Nanobody design against a bacterial thioredoxin-like fold protein

The target is a bacterial thioredoxin-like fold domain-containing protein, or possibly one domain of it: MMQVKILSTPACGECAKAKKLLEEIKPQYPELVVEEVDMATPEGQEIISKYMIMSSPGVIINGELFSTGALDKQKLIEKLDNLK

The starting binder is a 126-residue nanobody (VHH): QVQLVESGGGLVQAGGSLRLSCAVSGRTDSIGNVGWFRQAPGKEREFVATIDWSLGVTLYADSVKGRFTISRDTAKNMVFLQMNSLKIEDTALYYCAVDTIPEFRFAVEPEEYDYWGQGTQVTVSS

Predicted complex (target, then binder):
């Protein structure tokens, strides 16, 4: 089970890079499910409050905060590989 | 150069409500976060809540979640803190503060804030 939520804001360069990275690796992880949540929505505000997300993007994997800011490819792959 | 003036503090019984206001003036063209902090006697200044001026997204300290609501009125250059279900431990001098960070990022540490108000006292009695 690999459920990833990405919290983003409009006009956010690091958010765009993170989404592109997630799309790039998706063929290697057939169980990967990615949901994008806008920080300004009620759902986004609830997630910010729950995890104390301080910057964009916020990346949550299987209900645990994984990163904020720039998404690191190697750390992401290591995390997902451990979930196999 | 940003000037901040808090108002709305006072004495209130536990369980009651108060609404704090923060008037922001001066150079307001680069406001990032506007936040509320509090300081009880003998304690360090503690984060309460912050709002991103441009996006209106908010962040709260765990101790106030569900009880306090931060909001802003960009036309009036005002930030508000609605405090409900007040507890004795909410007694403190409340400050508003502004950072001028050019990118979106919540600021929760006092050191991240560039300009500060004089504070308004909130006293909660049993």
């Amino acid at each position: 089970m690999m459920q990833v939520k990405i919290l983003s804001t409009p006009a956010c360069g690091e958010c765009a890079k993170a989404k592109k990275l997630l799309e790039e690796i998706k063929p290697q992880y057939p169980e990967l499910v990615v949901e994008e949540v806008d920080m300004a929505t009620p759902e986004g505000q609830e997630i910010i409050s729950k995890y104390m997300i301080m910057s964009s993007p916020g990346v949550i994997i299987n209900g645990e905060l994984f990163s904020t800011g720039a998404l690191d490819k190697q750390k992401l792959i290591e995390k997902l590989d451990n979930l196999k | 150069q940003v000037q901040l003036v808090e108002s709305g503090g006072g004495l209130v019984q536990a369980g009651g409500s108060l609404r704090l206001s923060c008037a922001v003036s001066g150079r307001t063209d680069s406001i990032g976060n506007v936040g509320w902090f509090r300081q009880a006697p003998g304690k360090e200044r503690e984060f309460v809540a912050t709002i991103d001026w441009s996006l209106g997204v908010t962040l709260y300290a765990d101790s106030v979640k569900g009880r306090f609501t931060i909001s802003r009125d960009t036309a009036k250059n005002m930030v508000f803190l609605q405090m409900n279900s007040l507890k004795i431990e909410d007694t403190a001098l409340y400050y508003c503060a502004v950072d001028t960070i050019p990118e979106f990022r919540f600021a929760v540490e006092p050191e991240e804030y560039d300009y500060w108000g004089q504070g308004t006292q909130v006293t909660v009695s049993s």

Numbering is sequential along each chain and follows no antibody scheme. The target site comprises helix residues Q45, I48 and S49 and loop residues T9, P10, M39, A40 and M52 to S56. The binder engages it through CDR2 (L55, V57, T58, L59), CDR3 (F104, F106, V108) and framework K65, which hydrogen-bonds to the backbone of target S49.

Each trial mutates the parent, meaning the best design so far. All structures and binding effects are computational predictions that only experiments could confirm.

1. L55->Y, V57->L and R105->Y are combined. Binder L55 rests on target T9, V57 contacts target A40 and Q45, and R105 grazes target M54 and S55. The set is predicted to impair binding. No reliable bound pose emerges, and the loss cannot be assigned to any one mutation.

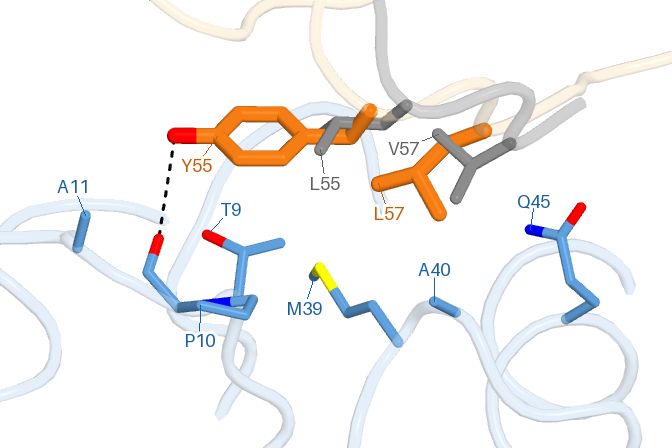
V57->L and L55->Y near target T9, A40 and Q45, with old side chains gray, new ones orange and target residues blue. In every panel, a dashed line is a polar contact in that particular model; some don't hold up in repeat predictions, and the text doesn't count them.

2. L55->P, T58->V and F104->L are made together. Binder L55 touches target T9, T58 hydrogen-bonds to target Q45, and F104 lies against target T9, M39, S55 and S56. The combination is expected to reduce affinity. Its contacts are uncertain; a proline-constrained backbone, a lost hydroxyl or a lost aromatic ring could each contribute.

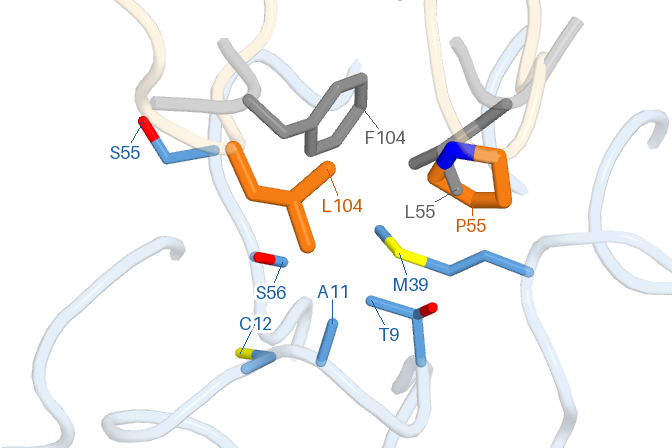
F104->L and L55->P with target T9, M39, S55 and S56.

3. L59->I changes a CDR2 residue that sits against target M52. It is predicted to be deleterious, and the binder cannot be placed reliably. Isoleucine is the same size as leucine but branches nearer the backbone, so shape probably matters at this contact.

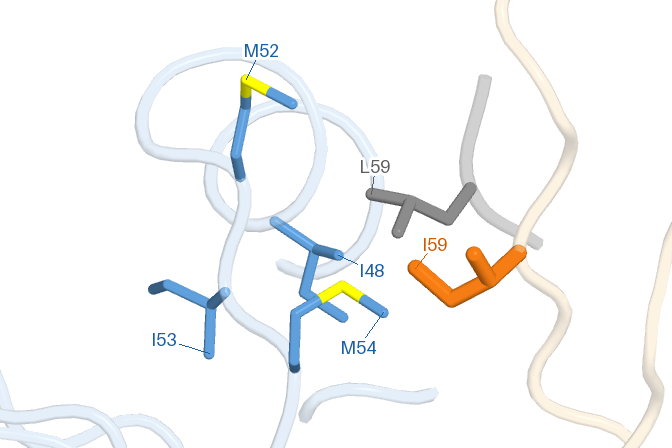
L59->I beside target I48, M52 and M54.

4. F104->M replaces the CDR3 ring that contacts target T9, M39, S55 and S56. This is predicted to impair binding, with no dependable pose. Methionine remains hydrophobic, but its flexible chain may cover these loops less well than a rigid, flat ring.

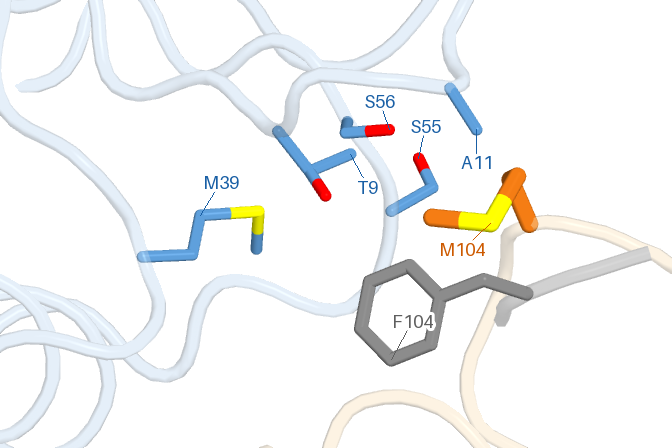
F104->M among target T9, M39, S55 and S56.

5. F106->W enlarges a CDR3 residue that contacts target I48 and M54 and shares a main-chain hydrogen bond with the latter. The mutation is expected to reduce affinity. The new contacts are unresolved, but the bulkier indole may not fit while the two backbones stay paired.

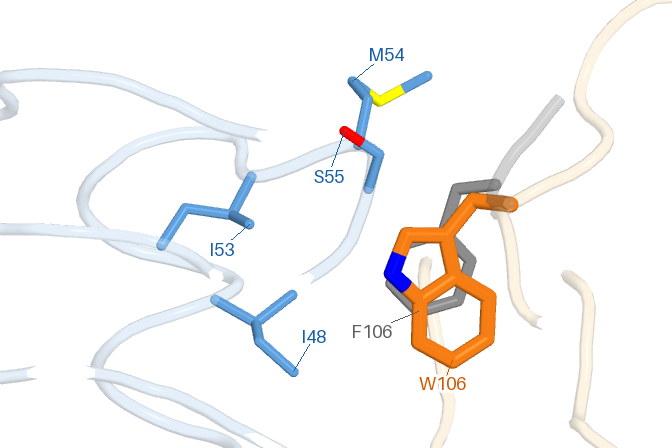
F106->W near target I48, I53 and M54.

6. V57->L, now alone, lengthens the CDR2 side chain touching target A40 and Q45. It is predicted to improve binding and enters the parent. L57 keeps target A40 and trades Q45 for M39, suggesting that extra reach finds a better hydrophobic partner. The loss in trial 1 therefore probably involves the accompanying mutations.

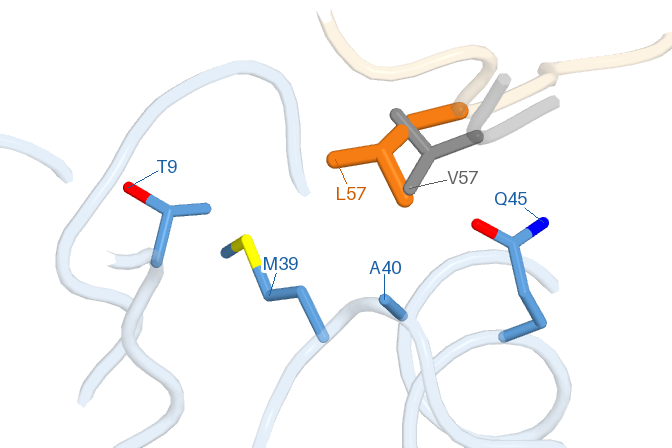
V57->L with target M39, A40 and Q45.

7. F104->D puts a carboxylate in place of the ring, which in this parent contacts target M39, S55 and S56. It is predicted to be strongly deleterious. No credible pose results; aspartate likely gives up nonpolar packing and adds a charge that is costly to bury.

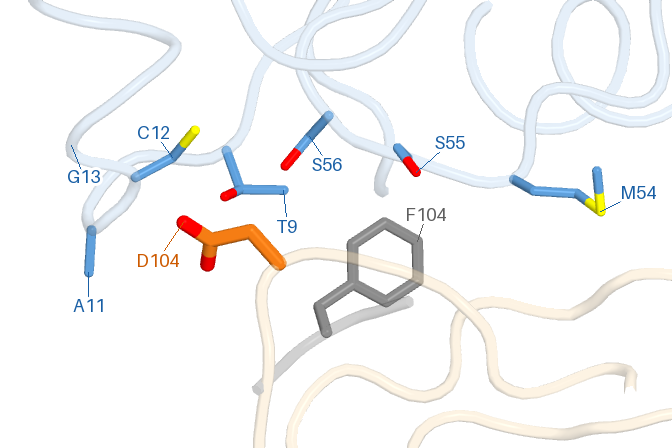
F104->D near target T9, S55 and S56.

8. D52->W alters a binder CDR2 residue that has no persistent target contact. On this parent it is expected to reduce affinity sharply. The bound arrangement is uncertain, and contacts do not explain the result, though a large ring could disturb neighboring binder loops.

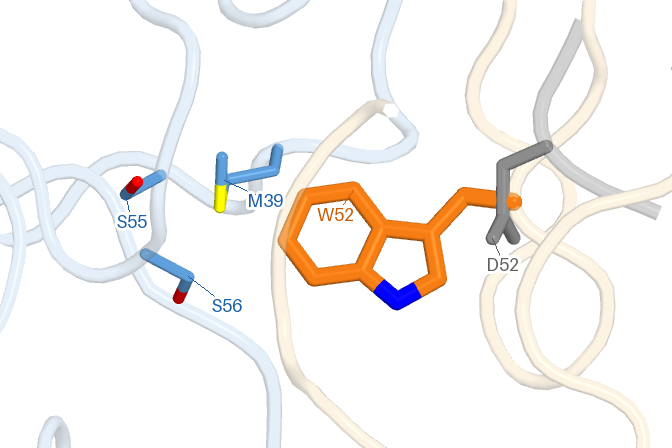
D52->W with target M39, S55 and S56.

9. F104->Y adds a hydroxyl to the ring lying on target M39, S55 and S56. The mutation is predicted to impair binding severely, leaving no trustworthy pose. Such sensitivity to a small addition suggests that the ring tip has little room, or no partner for a polar group.

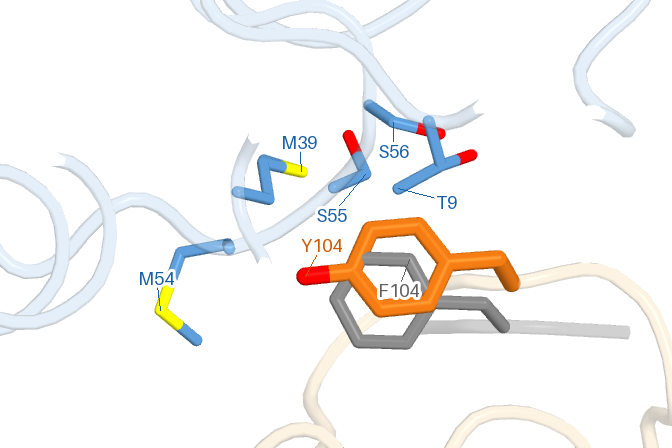
F104->Y beside target M39, S55 and S56.

10. F106->N substitutes a small amide for the ring against target I48 and M54. It is predicted to be highly deleterious, and the interface is undefined. Asparagine could still make the backbone hydrogen bond, so lost hydrophobic packing is the likelier cause. Together with trial 5, this suggests that both size and nonpolar character matter.

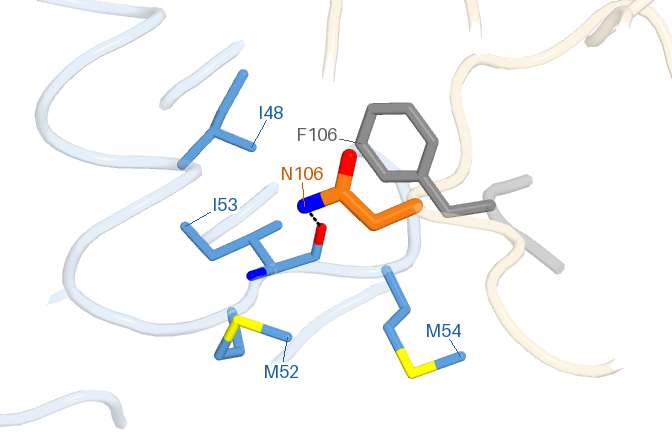
F106->N near target I48, I53 and M54.

11. L57->I moves the branch point of the side chain contacting target M39 and A40. It is expected to reduce affinity. I57 touches the same target residues, so the contacts alone give no explanation. Valine and isoleucine both branch at the beta carbon, which may suit this position less well than leucine's shape.

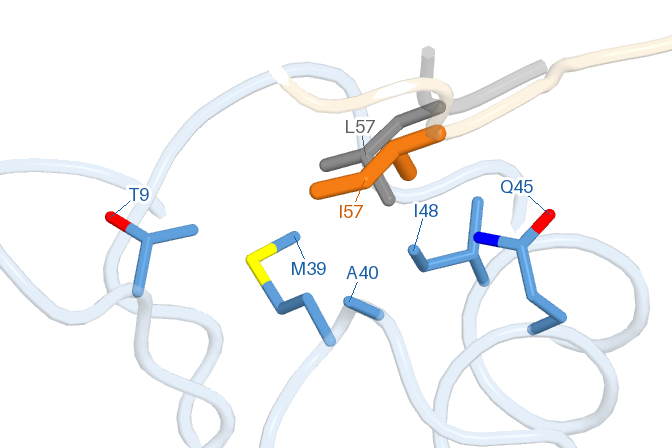
L57->I with target M39, A40 and Q45.

12. R105->Q removes the charge from a CDR3 residue that only brushes target M54 and S55. It is expected to enhance affinity and joins L57 in the parent. Q105 settles against target S55, perhaps because a shorter, neutral amide fits beside that small polar residue more easily than arginine does.

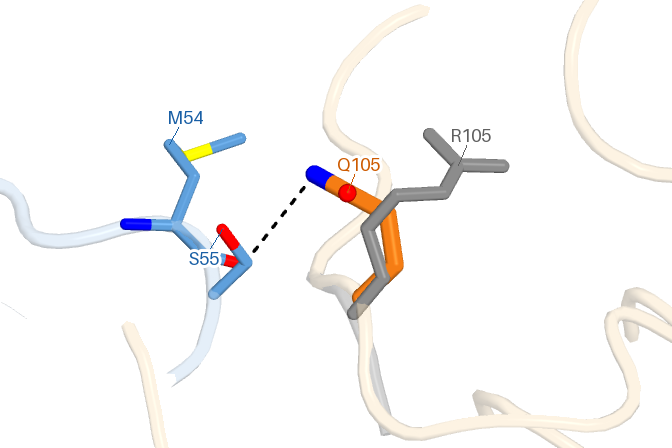
R105->Q beside target M54 and S55.

13. D99->S, Q105->S and P110->D all fall in CDR3. Binder Q105 contacts target S55, while D99 and P110 have no stable target partners. The set is predicted to impair binding greatly and gives no reliable pose. Serine 105 may be too short, or the other mutations may reshape the loop; the trial cannot separate these effects.

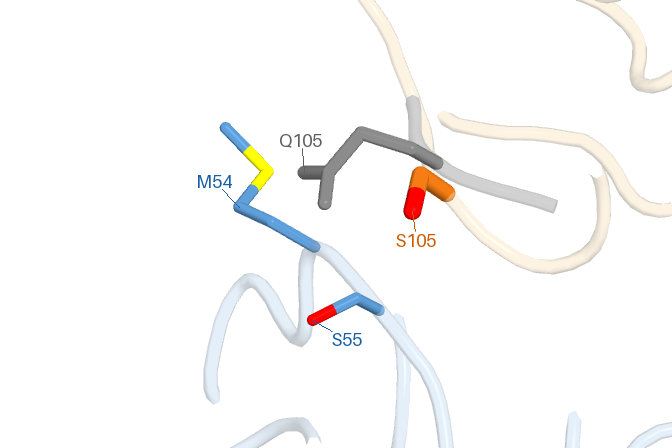
Q105->S with target M54 and S55.

14. F104->H, Q105->Y and F106->N change consecutive binder residues. F104 contacts target M39, S55 and S56, Q105 touches target S55, and F106 packs and pairs backbones with target M54. The combination is predicted to be strongly deleterious, with unresolved contacts. F106->N could suffice, given trial 10, so little can be concluded about the other two.

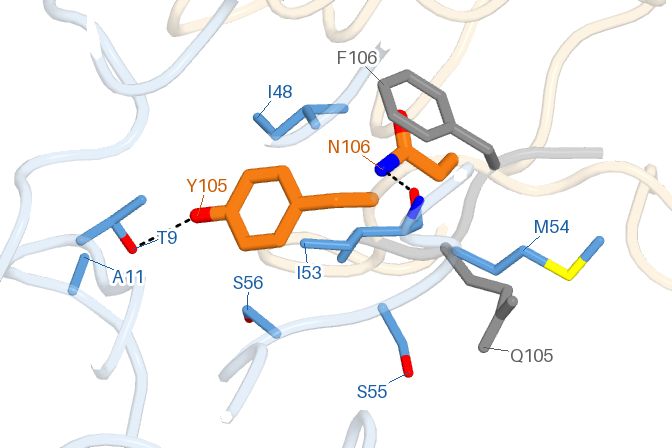
F106->N and Q105->Y near target I48, M54 and S55.

15. Q105->T shortens the side chain resting on target S55. It is predicted to impair binding. T105 only skims target M54 and S55, and binder F104 loses target M39, although binder K65 gains packing against target S49. A short, branched residue may both lack reach and shift the neighboring ring.

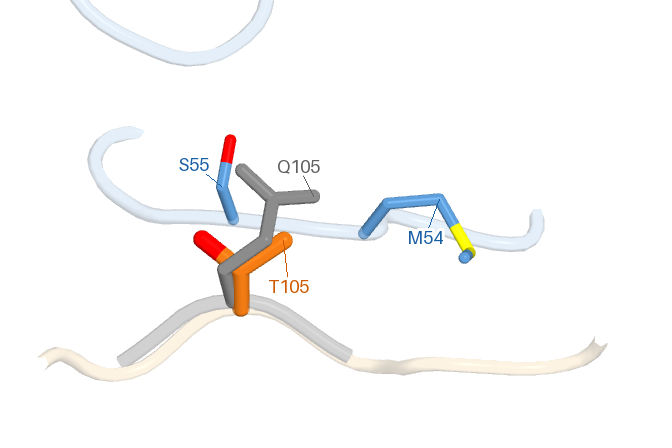
Q105->T beside target M54 and S55.

16. T58->I, A107->L and V108->I are combined. Binder T58 hydrogen-bonds to target Q45 through backbone and side chain, A107 grazes target M54, and V108 packs against that methionine. The set is predicted to be beneficial, and all three enter the parent. I58 keeps only the backbone bond, L107 remains peripheral, and I108 still contacts target M54. The threonine hydroxyl thus appears dispensable here. Added nonpolar bulk may help, but no mutation can be credited individually.

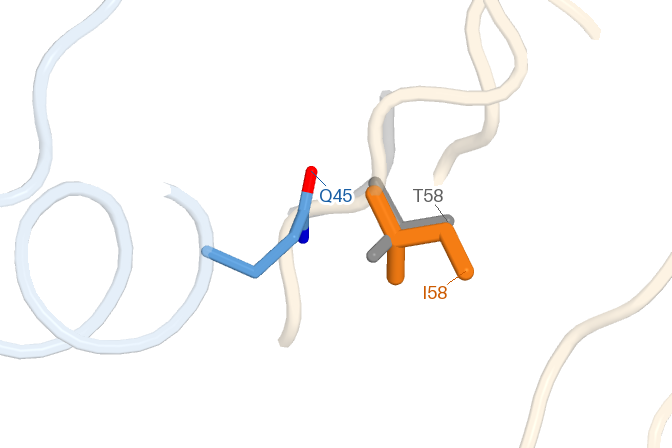
T58->I with target Q45.

17. D52->W is tried on the current parent, where binder D52 again lacks a lasting target contact. It is predicted to improve binding and is kept. W52 makes no consistent target contact either, and binder L59 loses a contact with target M54, so contacts do not explain the gain. The reversal from trial 8 suggests an indirect effect, perhaps on loop packing, that depends on mutations accepted in between.

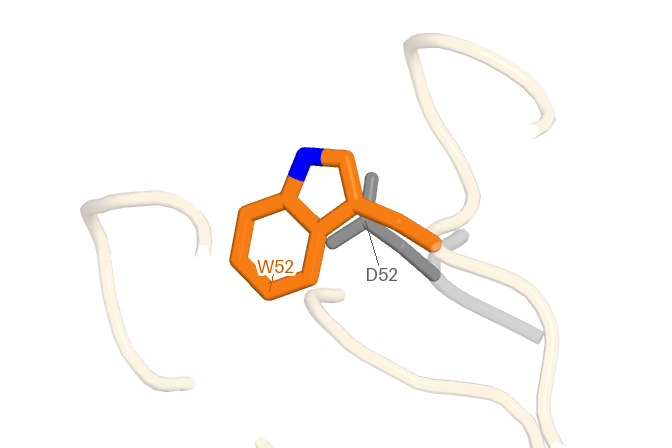
D52->W, with no target residue close enough to be drawn.

The best design comes from trial 17 and carries D52->W, V57->L, T58->I, R105->Q, A107->L and V108->I. It is predicted to bind far better than the start, with a confidently modelled interface.

Its sequence is: QVQLVESGGGLVQAGGSLRLSCAVSGRTDSIGNVGWFRQAPGKEREFVATIWWSLGLILYADSVKGRFTISRDTAKNMVFLQMNSLKIEDTALYYCAVDTIPEFQFLIEPEEYDYWGQGTQVTVSS

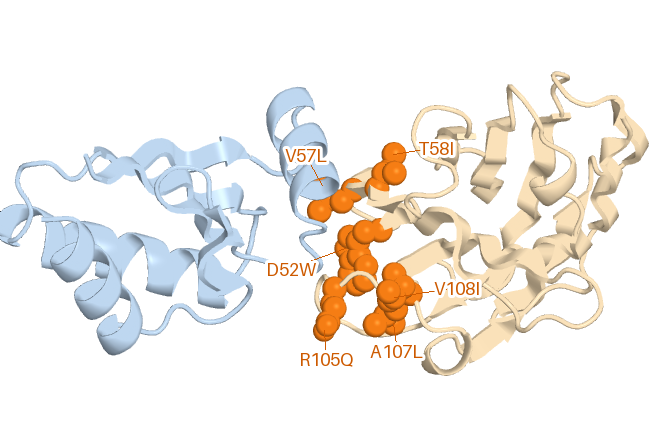
The whole final complex, with the target pale blue, the binder pale orange and side chains that differ from the start as orange spheres.

Against this target, the predictions favor closely fitted hydrophobic side chains on its loop methionines. In CDR3, binder F104 covers target M39, S55 and S56, while F106 and I108 meet target M54, with F106 also pairing backbones. Phenylalanine is preferred at both 104 and 106 over every replacement tried. Between them, neutral glutamine at 105 is favored for reaching target S55.

In CDR2, the predictions favor leucine at 57 against target M39 and A40, and at 59 against target M52. Binder L55 stays on target T9, though it is never varied alone. Hydrogen bonds to the helical part of the site run from the backbone of binder 58 to target Q45 and from binder K65 to target S49.

The predictions disfavor polar, charged or flexible replacements at binder 104, a larger ring or small amide at 106, and beta-branched residues at 57, 59 and 105. Tryptophan at binder 52 is favored only in the background carrying I58, Q105, L107 and I108, so its predicted benefit should not be assumed to transfer to another parent.